# Designing a nanobody against a Gemella PTS EIIA protein

The target is a PTS EIIA type-2 domain-containing protein from Gemella, and the sequence used here may be just one domain of it.

Target sequence: MAMKFRVFNNEKKVRLEDIYIDVARYLESNSWIFSKQIFLKDLETREELGCIKVDENFYLPHLVNNNIKENIVVRVDDFEDDVLFILIKENDKEAENKARNIVRNLLIENKRNIILKSNKKKFEEISKYV

Starting nanobody (VHH): QVQLQESGGGLVQPGGSLRLSCAASGLTFKIFAMSWYRQAPGKERELVATTSDDDGSAQYADSVKGRFTISRDNAKNTVSLQMNSLKPEDTAVYYCNLVSDEDLFFRFYWGQGTQVTVSS

Structure prediction before any mutation:
């Protein structure tokens, strides 16, 4: 299964929690998740385990479960920090390996910059560049 | 609870060497990657070197290639950074970073940092 890469433009939100609400609505409206309410609860549960903050300026909310209908990476633009969602369907091993490769590339400065700082068109075709 | 303990920083003259070490304790999940970053005053934190658990490969920032060597002791959950031919521009706080992986639950851990000062 192909992995989707999409840019979501922040609509002047200043809190990460408000970004999550907007992204959940965006994902549901495109039928890429079953329920935005389950998505938000899943993120809350994930955050209680800690560690979605990569560093001072970068958040990596990530989920693998059956509420996710499409394997998708969403980058949030127009927010003060970098935010990258990695959302994987349950039991999709090819997509799981691709997600691990994305995380590996985020540890390498030039590949991280391609993922986080490239324009929308380049990000949505990111497999050509990383 | 996972803790990262950095050591080996200090003051050294240009051209000198230092070896940084970082030991991870309290880890209950598989290590995905261990890395060294640095941050000079007034600058962004930057990657220095990283290792990946999947193929053991190392990646280096261009500014340190050939001078720095990252190595890892999986039995001790320790990563080291051998820094040779040090230059004043290597002066920074050096941070250990660990990424763990529990079935795509990635966790990111940072050490407190160790100061490296290269000055005559």
């Amino acid at each position: 299964m192909a992995m989707k890469f999409r840019v979501f433009n922040n609509e002047k939100k200043v809190r990460l929690e408000d970004i999550y609400i907007d992204v959940a609505r965006y994902l549901e409206s495109n039928s890429w998740i079953f329920s935005k309410q389950i998505f938000l609860k899943d993120l809350e549960t994930r955050e209680e385990l800690g560690c979605i903050k990569v560093d001072e300026n970068f958040y990596l909310p990530h989920l693998v479960n059956n509420n996710i209908k499409e394997n998708i990476v969403v980058r949030v633009d127009d927010f003060e920090d970098d935010v990258l969602f990695i959302l994987i369907k349950e039991n999709d091993k090819e997509a799981e390996n691709k997600a691990r490769n994305i995380v590996r590339n985020l540890l390498i400065e030039n590949k991280r910059n391609i993922i986080l700082k490239s324009n929308k068109k380049k990000f949505e075709e990111i497999s050509k560049y990383v | 609870q996972v803790q990262l303990q950095e050591s080996g920083g200090g003051l050294v003259q240009p051209g000198g060497s230092l070896r940084l070490s970082c030991a991870a304790s309290g880890l209950t999940f598989k290590i995905f990657a261990m890395s060294w970053y640095r941050q000079a005053p007034g600058k962004e934190r930057e990657l220095v070197a990283t290792t990946s658990d999947d193929d053991g490969s190392a990646q280096y920032a261009d500014s340190v290639k050939g001078r720095f060597t990252i190595s890892r002791d999986n039995a001790k959950n320790t990563v080291s950074l051998q820094m040779n031919s040090l230059k004043p521009e290597d002066t920074a706080v050096y941070y250990c970073n660990l990424v763990s992986d529990e079935d795509l639950f990635f966790r990111f851990y940072w050490g407190q940092g160790t100061q490296v000062t290269v000055s005559s």

The site on the target includes a helical stretch carrying E96, R100, V103, R104 and L107, followed by I108 in a loop. It also takes in helix residues R46 and L49, loop residues between G50 and L60, and strand residues H62 and V64.

Numbering is sequential along each chain and follows no antibody scheme. Every replacement is in the binder, and each variant is made from and compared with the current lead, initially the starting nanobody. All structures and binding effects are computed estimates that experiments would have to confirm.

## 1. F32R

Binder F32, in CDR1, rests against target R100, V103 and R104. With arginine here, predicted affinity decreases sharply, and the starting nanobody remains the current lead.

R32 keeps only the contact with target R100, which brings positive charges together. Repulsion and the loss of aromatic packing along the helix probably both contribute.

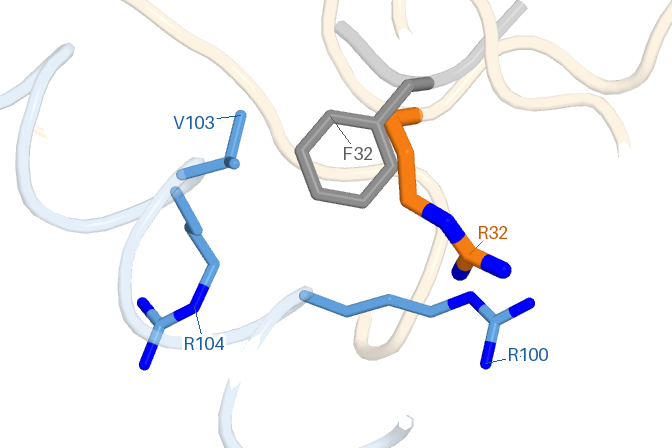
F32R beside target R100, V103 and R104, with the old side chain gray, the new one orange and target residues blue. The close-ups each come from a single predicted structure, whose polar contacts are dashed; only those that persist from model to model count as bonds in the text.

## 2. V99A+F108L+Y109S

In CDR3, V99 touches target L107, F108 lies against target V54 and L60, and Y109 has no consistent partner. The variant brings a large predicted loss and is dropped.

No reliable binding pose emerges, so its contacts cannot be described. Shrinking three side chains may remove hydrophobic packing or unsettle the loop.

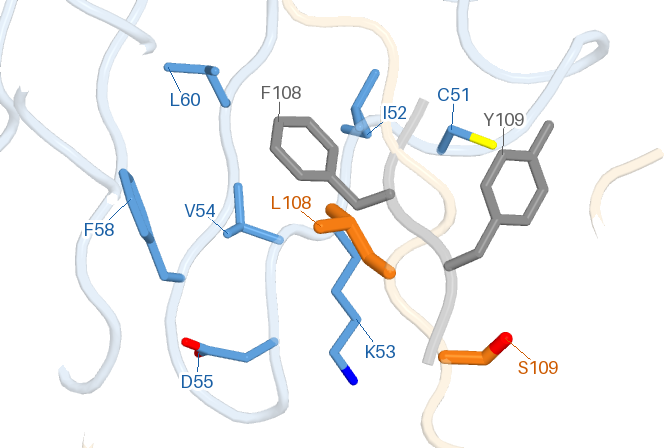
F108L and Y109S, overlaid on the earlier design's pose, near target C51, V54 and L60.

## 3. L104R+R107L

Binder L104, in CDR3, sits against target V64, E96 and R100, while binder R107 only grazes target L49. The modelled interaction gets weaker, and neither replacement is kept.

The new arginine retains target V64 and E96 and forms a salt bridge with target E90, but leaves R100. The new leucine meets target G50. A long cation may suit this spot near target R100 poorly despite the salt bridge, though either replacement could be responsible.

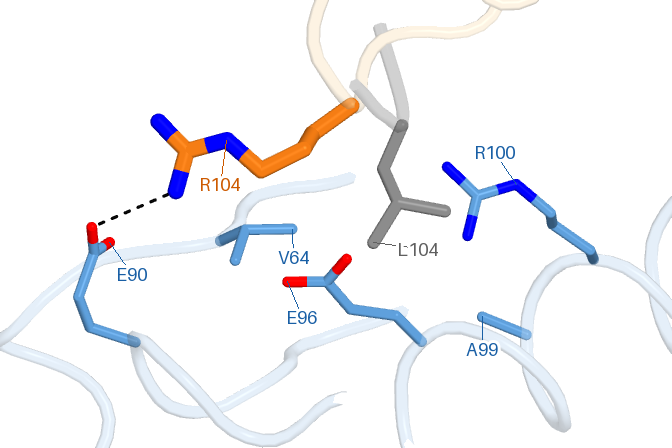
L104R among target V64, E90, E96, A99 and R100.

## 4. D101E+L104I+R107M

Binder D101, in CDR3, forms a salt bridge with target R100. L104 touches target V64, E96 and R100, and R107 brushes target L49. Predicted affinity increases, making this variant the current lead.

E101 preserves the salt bridge, I104 adds target A99 to the leucine's contacts, and M107 settles against target L49 and G50. Closer nonpolar packing with the charge pair intact is a plausible reason, but no replacement can be credited alone.

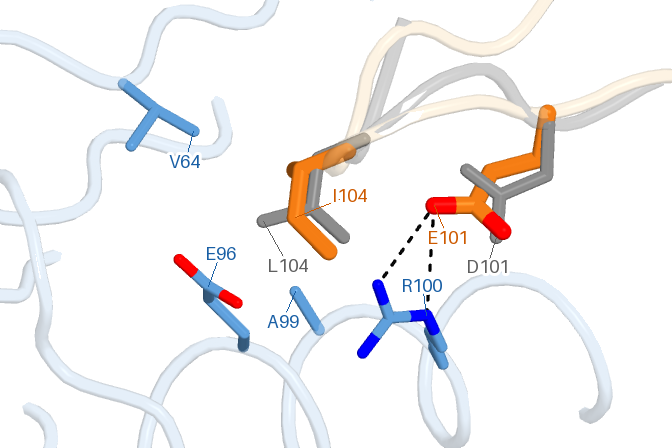
L104I and D101E with target V64, E96, A99 and R100.

## 5. S52F

In the current lead, S52 of CDR2 makes only glancing contact with target R104. Phenylalanine is predicted to strengthen binding and is carried forward.

F52 spans target R104, L107 and I108. Binder F32 and L47 also gain contact with target L107, although binder Y37 loses its hydrogen bond to that residue's backbone and binder E46 nears the like-charged target E109. The ring probably covers a hydrophobic patch at the helix end that serine is too small to reach.

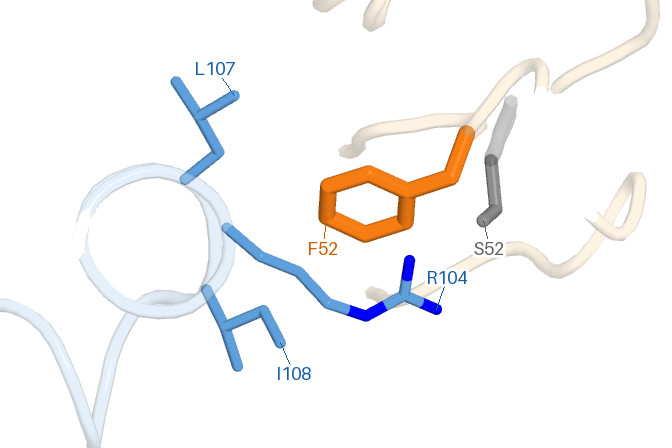
S52F beside target R104, L107 and I108.

## 6. F52L

Leucine replaces the ring that lies across target R104, L107 and I108. The result is a predicted loss, so F52 stays.

L52 reaches only target R104, and binder L47 and T50 no longer pack against target L107. Hydrophobic character alone seems insufficient here without the breadth of a ring.

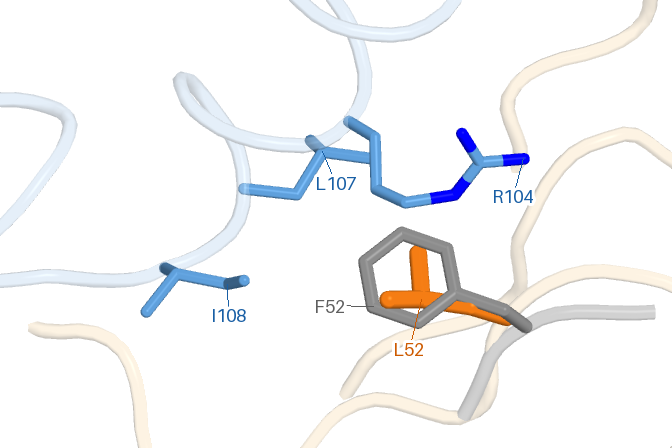
F52L beside target R104, L107 and I108.

## 7. F52W

The same phenylalanine, in contact with target R104, L107 and I108, becomes tryptophan. Predicted affinity is essentially unchanged, and the current lead keeps F52.

W52 covers the same residues, while binder D62 loses both a backbone hydrogen bond and a like-charge approach to target E109. The patch apparently accepts a larger ring without rewarding it.

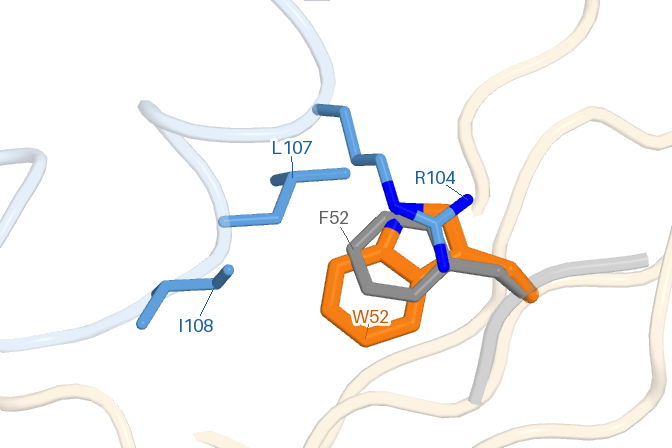
F52W beside target R104, L107 and I108.

## 8. S57H+D103E+F106L

S57, in CDR2, hydrogen-bonds to target R104. In CDR3, D103 skims target V64 and R100, while F106 packs against target H62, R100 and V103 and makes backbone hydrogen bonds with target R46 and H62. The modelled interaction gets much weaker, and the variant is set aside.

H57 has no stable contact, and E103 remains peripheral. L106 keeps the backbone bonds but packs only against target V103, and binder I104 loses target E96 and R100. Losing the serine's hydrogen bond, the ring's packing or both could explain the result.

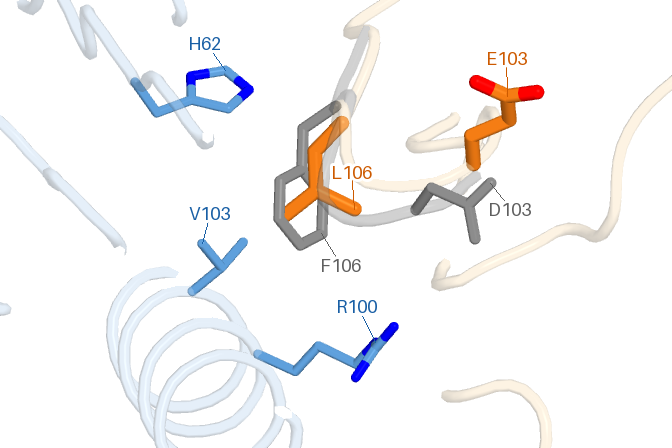
F106L and D103E with target H62, R100 and V103.

## 9. F32Y+F105W+M107Y

F32 now touches target R100, V103, R104 and L107. In CDR3, F105 meets target L49 and M107 meets target G50. Together the replacements are predicted to weaken binding, and none is retained.

Y32 hydrogen-bonds to the backbone of target R100 but stops packing against R100 and V103. W105 shifts to target H62, and Y107 to target L49 and C51. The new hydrogen bond may not repay the lost packing, though the bulkier CDR3 residues could also matter.

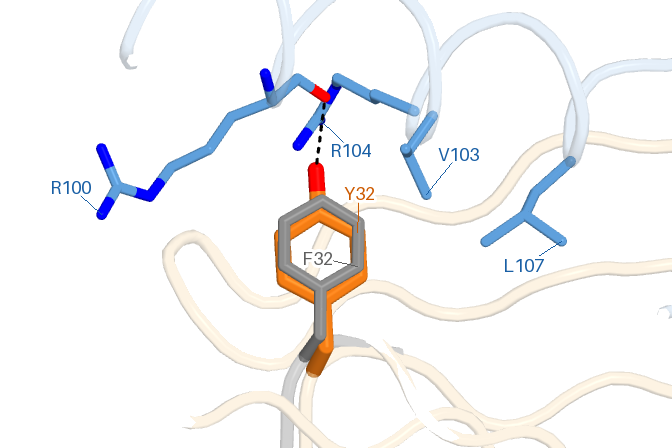
F32Y with target R100, V103, R104 and L107.

## 10. D55N+E101T

Binder D55, in CDR2, forms a salt bridge with target R104, as binder E101 does with target R100. Predicted affinity decreases, so both acids stay.

Neither N55 nor T101 holds a steady contact. Binder D103 gains a backbone hydrogen bond to target R100 and F108 reaches target K53, but these apparently cannot make up for the lost charge pairing.

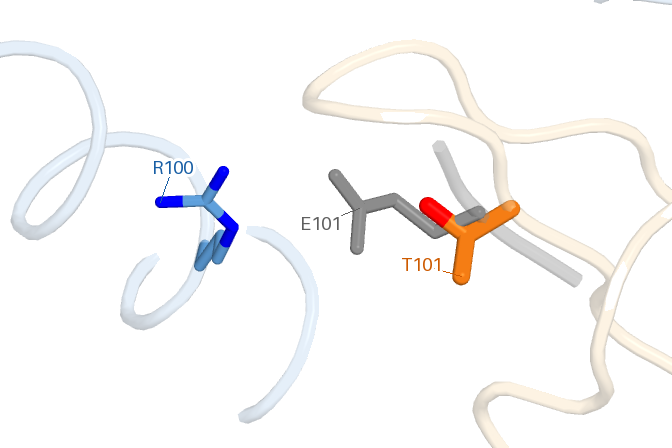
E101T beside target R100.

## 11. F52Y+S57R

F52 covers target R104, L107 and I108, and S57 hydrogen-bonds to target R104. This pair of replacements gives a large predicted loss and is discarded.

Y52 loses target I108, R57 finds no lasting partner, and binder L47 separates from target L107 and I108. A hydroxyl may be awkward on the hydrophobic patch, and arginine may be repelled by target R104. The variant does not separate these explanations.

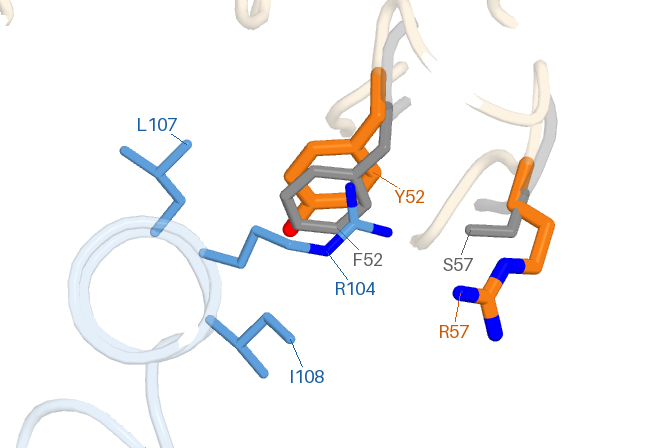
F52Y and S57R near target R104, L107 and I108.

## 12. F52G+D103N+F108N

F52 lies on target R104, L107 and I108, and F108 on target V54 and L60. D103 lightly touches target V64 and R100. Predicted affinity decreases steeply, leaving the current lead in place.

G52 makes no consistent contact, binder L47 again loses its packing, and N103 stays marginal. N108 trades nonpolar contacts for hydrogen bonds to the backbone of target K53 and V54. Uncovering both hydrophobic patches is the likely cost.

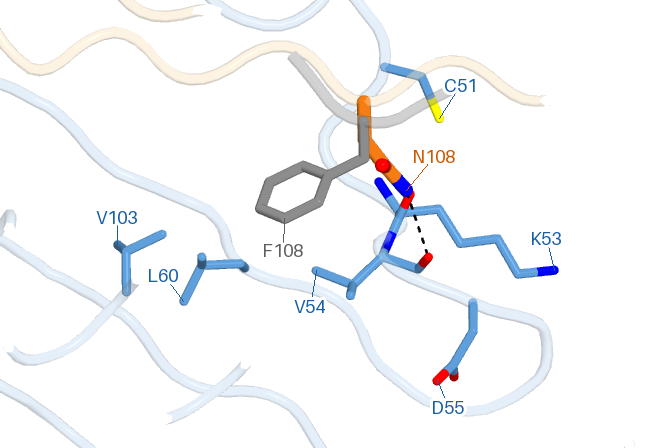
F108N near target K53, V54, D55 and L60.

## 13. F32W+E101Q+F105D

F32 contacts target R100, V103, R104 and L107, E101 pairs with target R100, and F105 touches target L49. The modelled interaction gets weaker, and the variant is not kept.

D105 forms a salt bridge with target R46. However, W32 and binder I104 both lose target R100, and Q101 scarcely reaches it. Releasing R100 probably outweighs the new charge pair.

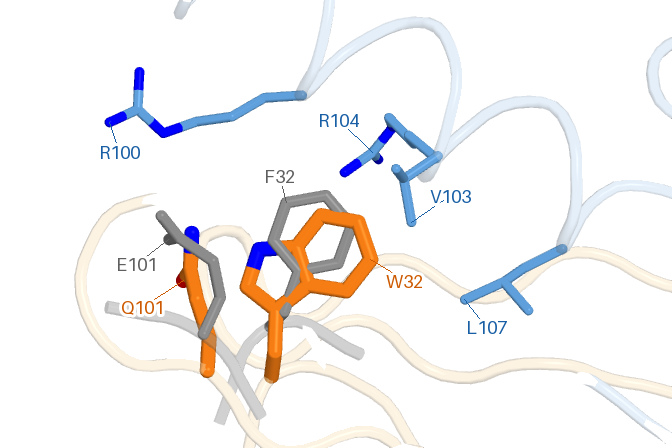
F32W and E101Q with target R100, V103, R104 and L107.

## 14. I104V+F105R

Binder I104 rests on target V64, E96 and R100, and F105 on target L49. The variant yields a predicted gain and becomes the current lead.

V104 keeps target V64 and E96, while R105 only brushes target L49 and H62. The contacts offer no clear explanation for the improvement.

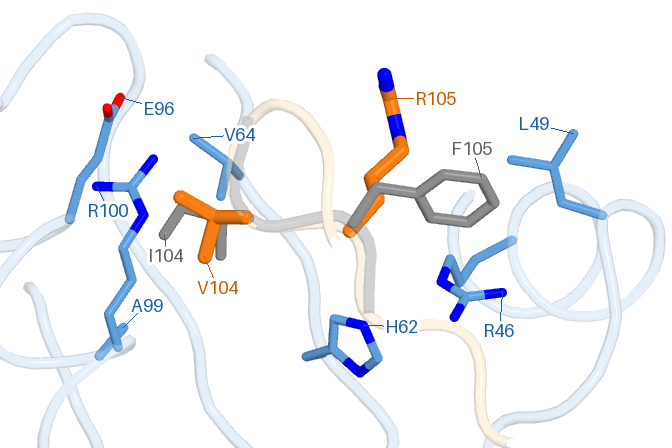
I104V and F105R near target L49, H62, V64, E96 and R100.

## 15. A33Y+S57R

A33, in CDR1, just reaches target L107, and S57 hydrogen-bonds to target R104. The replacements are predicted to weaken binding greatly and are dropped.

Y33 packs against target L107 and hydrogen-bonds to its backbone, but binder L47 loses target L107 and I108, and R57 has no stable partner. Tyrosine may crowd the patch. Variant 11 shares both S57R and the loss of L47 packing, however, which casts suspicion on the arginine.

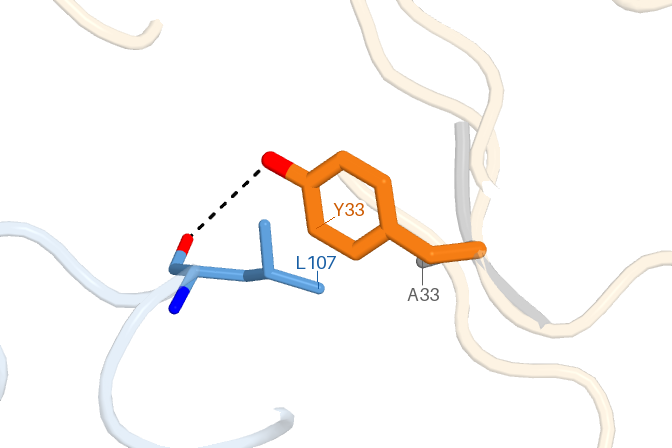
A33Y beside target L107.

## 16. F32Y+S35M+Y109V

F32 sits against target R100, V103, R104 and L107, S35 of CDR1 grazes target L107, and Y109 now touches target C51. Predicted affinity decreases, and the current lead stands.

Y32 again exchanges packing against target R100 and V103 for a backbone hydrogen bond. M35 gains target L107 as binder L47 loses it, and V109 leaves target C51. The new contacts seem not to offset those surrendered, though no single replacement can be blamed.

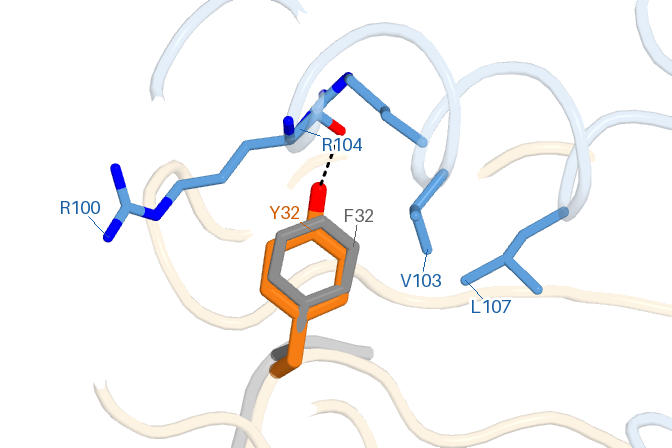
F32Y alongside target R100, V103, R104 and L107.

## The final design and what the target wants

Variant 14 is the best design overall. It carries S52F+D101E+L104V+F105R+R107M relative to the start, with a large predicted gain in affinity and a confidently modelled interface.

Final sequence: QVQLQESGGGLVQPGGSLRLSCAASGLTFKIFAMSWYRQAPGKERELVATTFDDDGSAQYADSVKGRFTISRDNAKNTVSLQMNSLKPEDTAVYYCNLVSEEDVRFMFYWGQGTQVTVSS

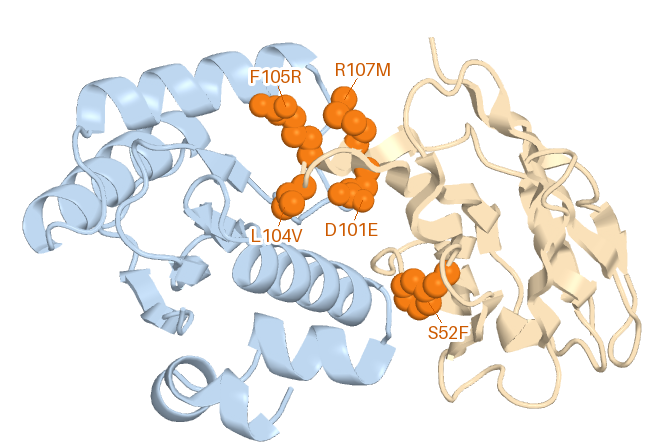
The final complex, with the target pale blue, the binder pale orange and side chains that differ from the start as orange spheres.

The predictions favor aromatic cover along the target's R100 to I108 stretch. The clearest evidence is at binder position 52, where phenylalanine and tryptophan do about equally well and serine and leucine fall short. At binder position 32, phenylalanine is strongly preferred to arginine, and variants containing tyrosine or tryptophan also fare worse. Binder L47, T50, Q59 and V99 complete the packing around target L107 and I108.

Around the target's arginines, the predictions favor acids and a small hydrogen-bonding residue: binder E101 for target R100, and binder D54, D55 and S57 for target R104. In CDR3 they favor keeping F106 against target H62, R100 and V103, F108 against target V54 and L60, an aliphatic residue at 104 and methionine at 107, while position 105 needs no ring. These preferences rest on modelled contacts and combined replacements, so they are less certain.

The predictions argue against positive charge at binder positions 32 and 57, against neutralizing the acids that pair with target R100 and R104, and against giving up aromatic packing for a new hydrogen bond.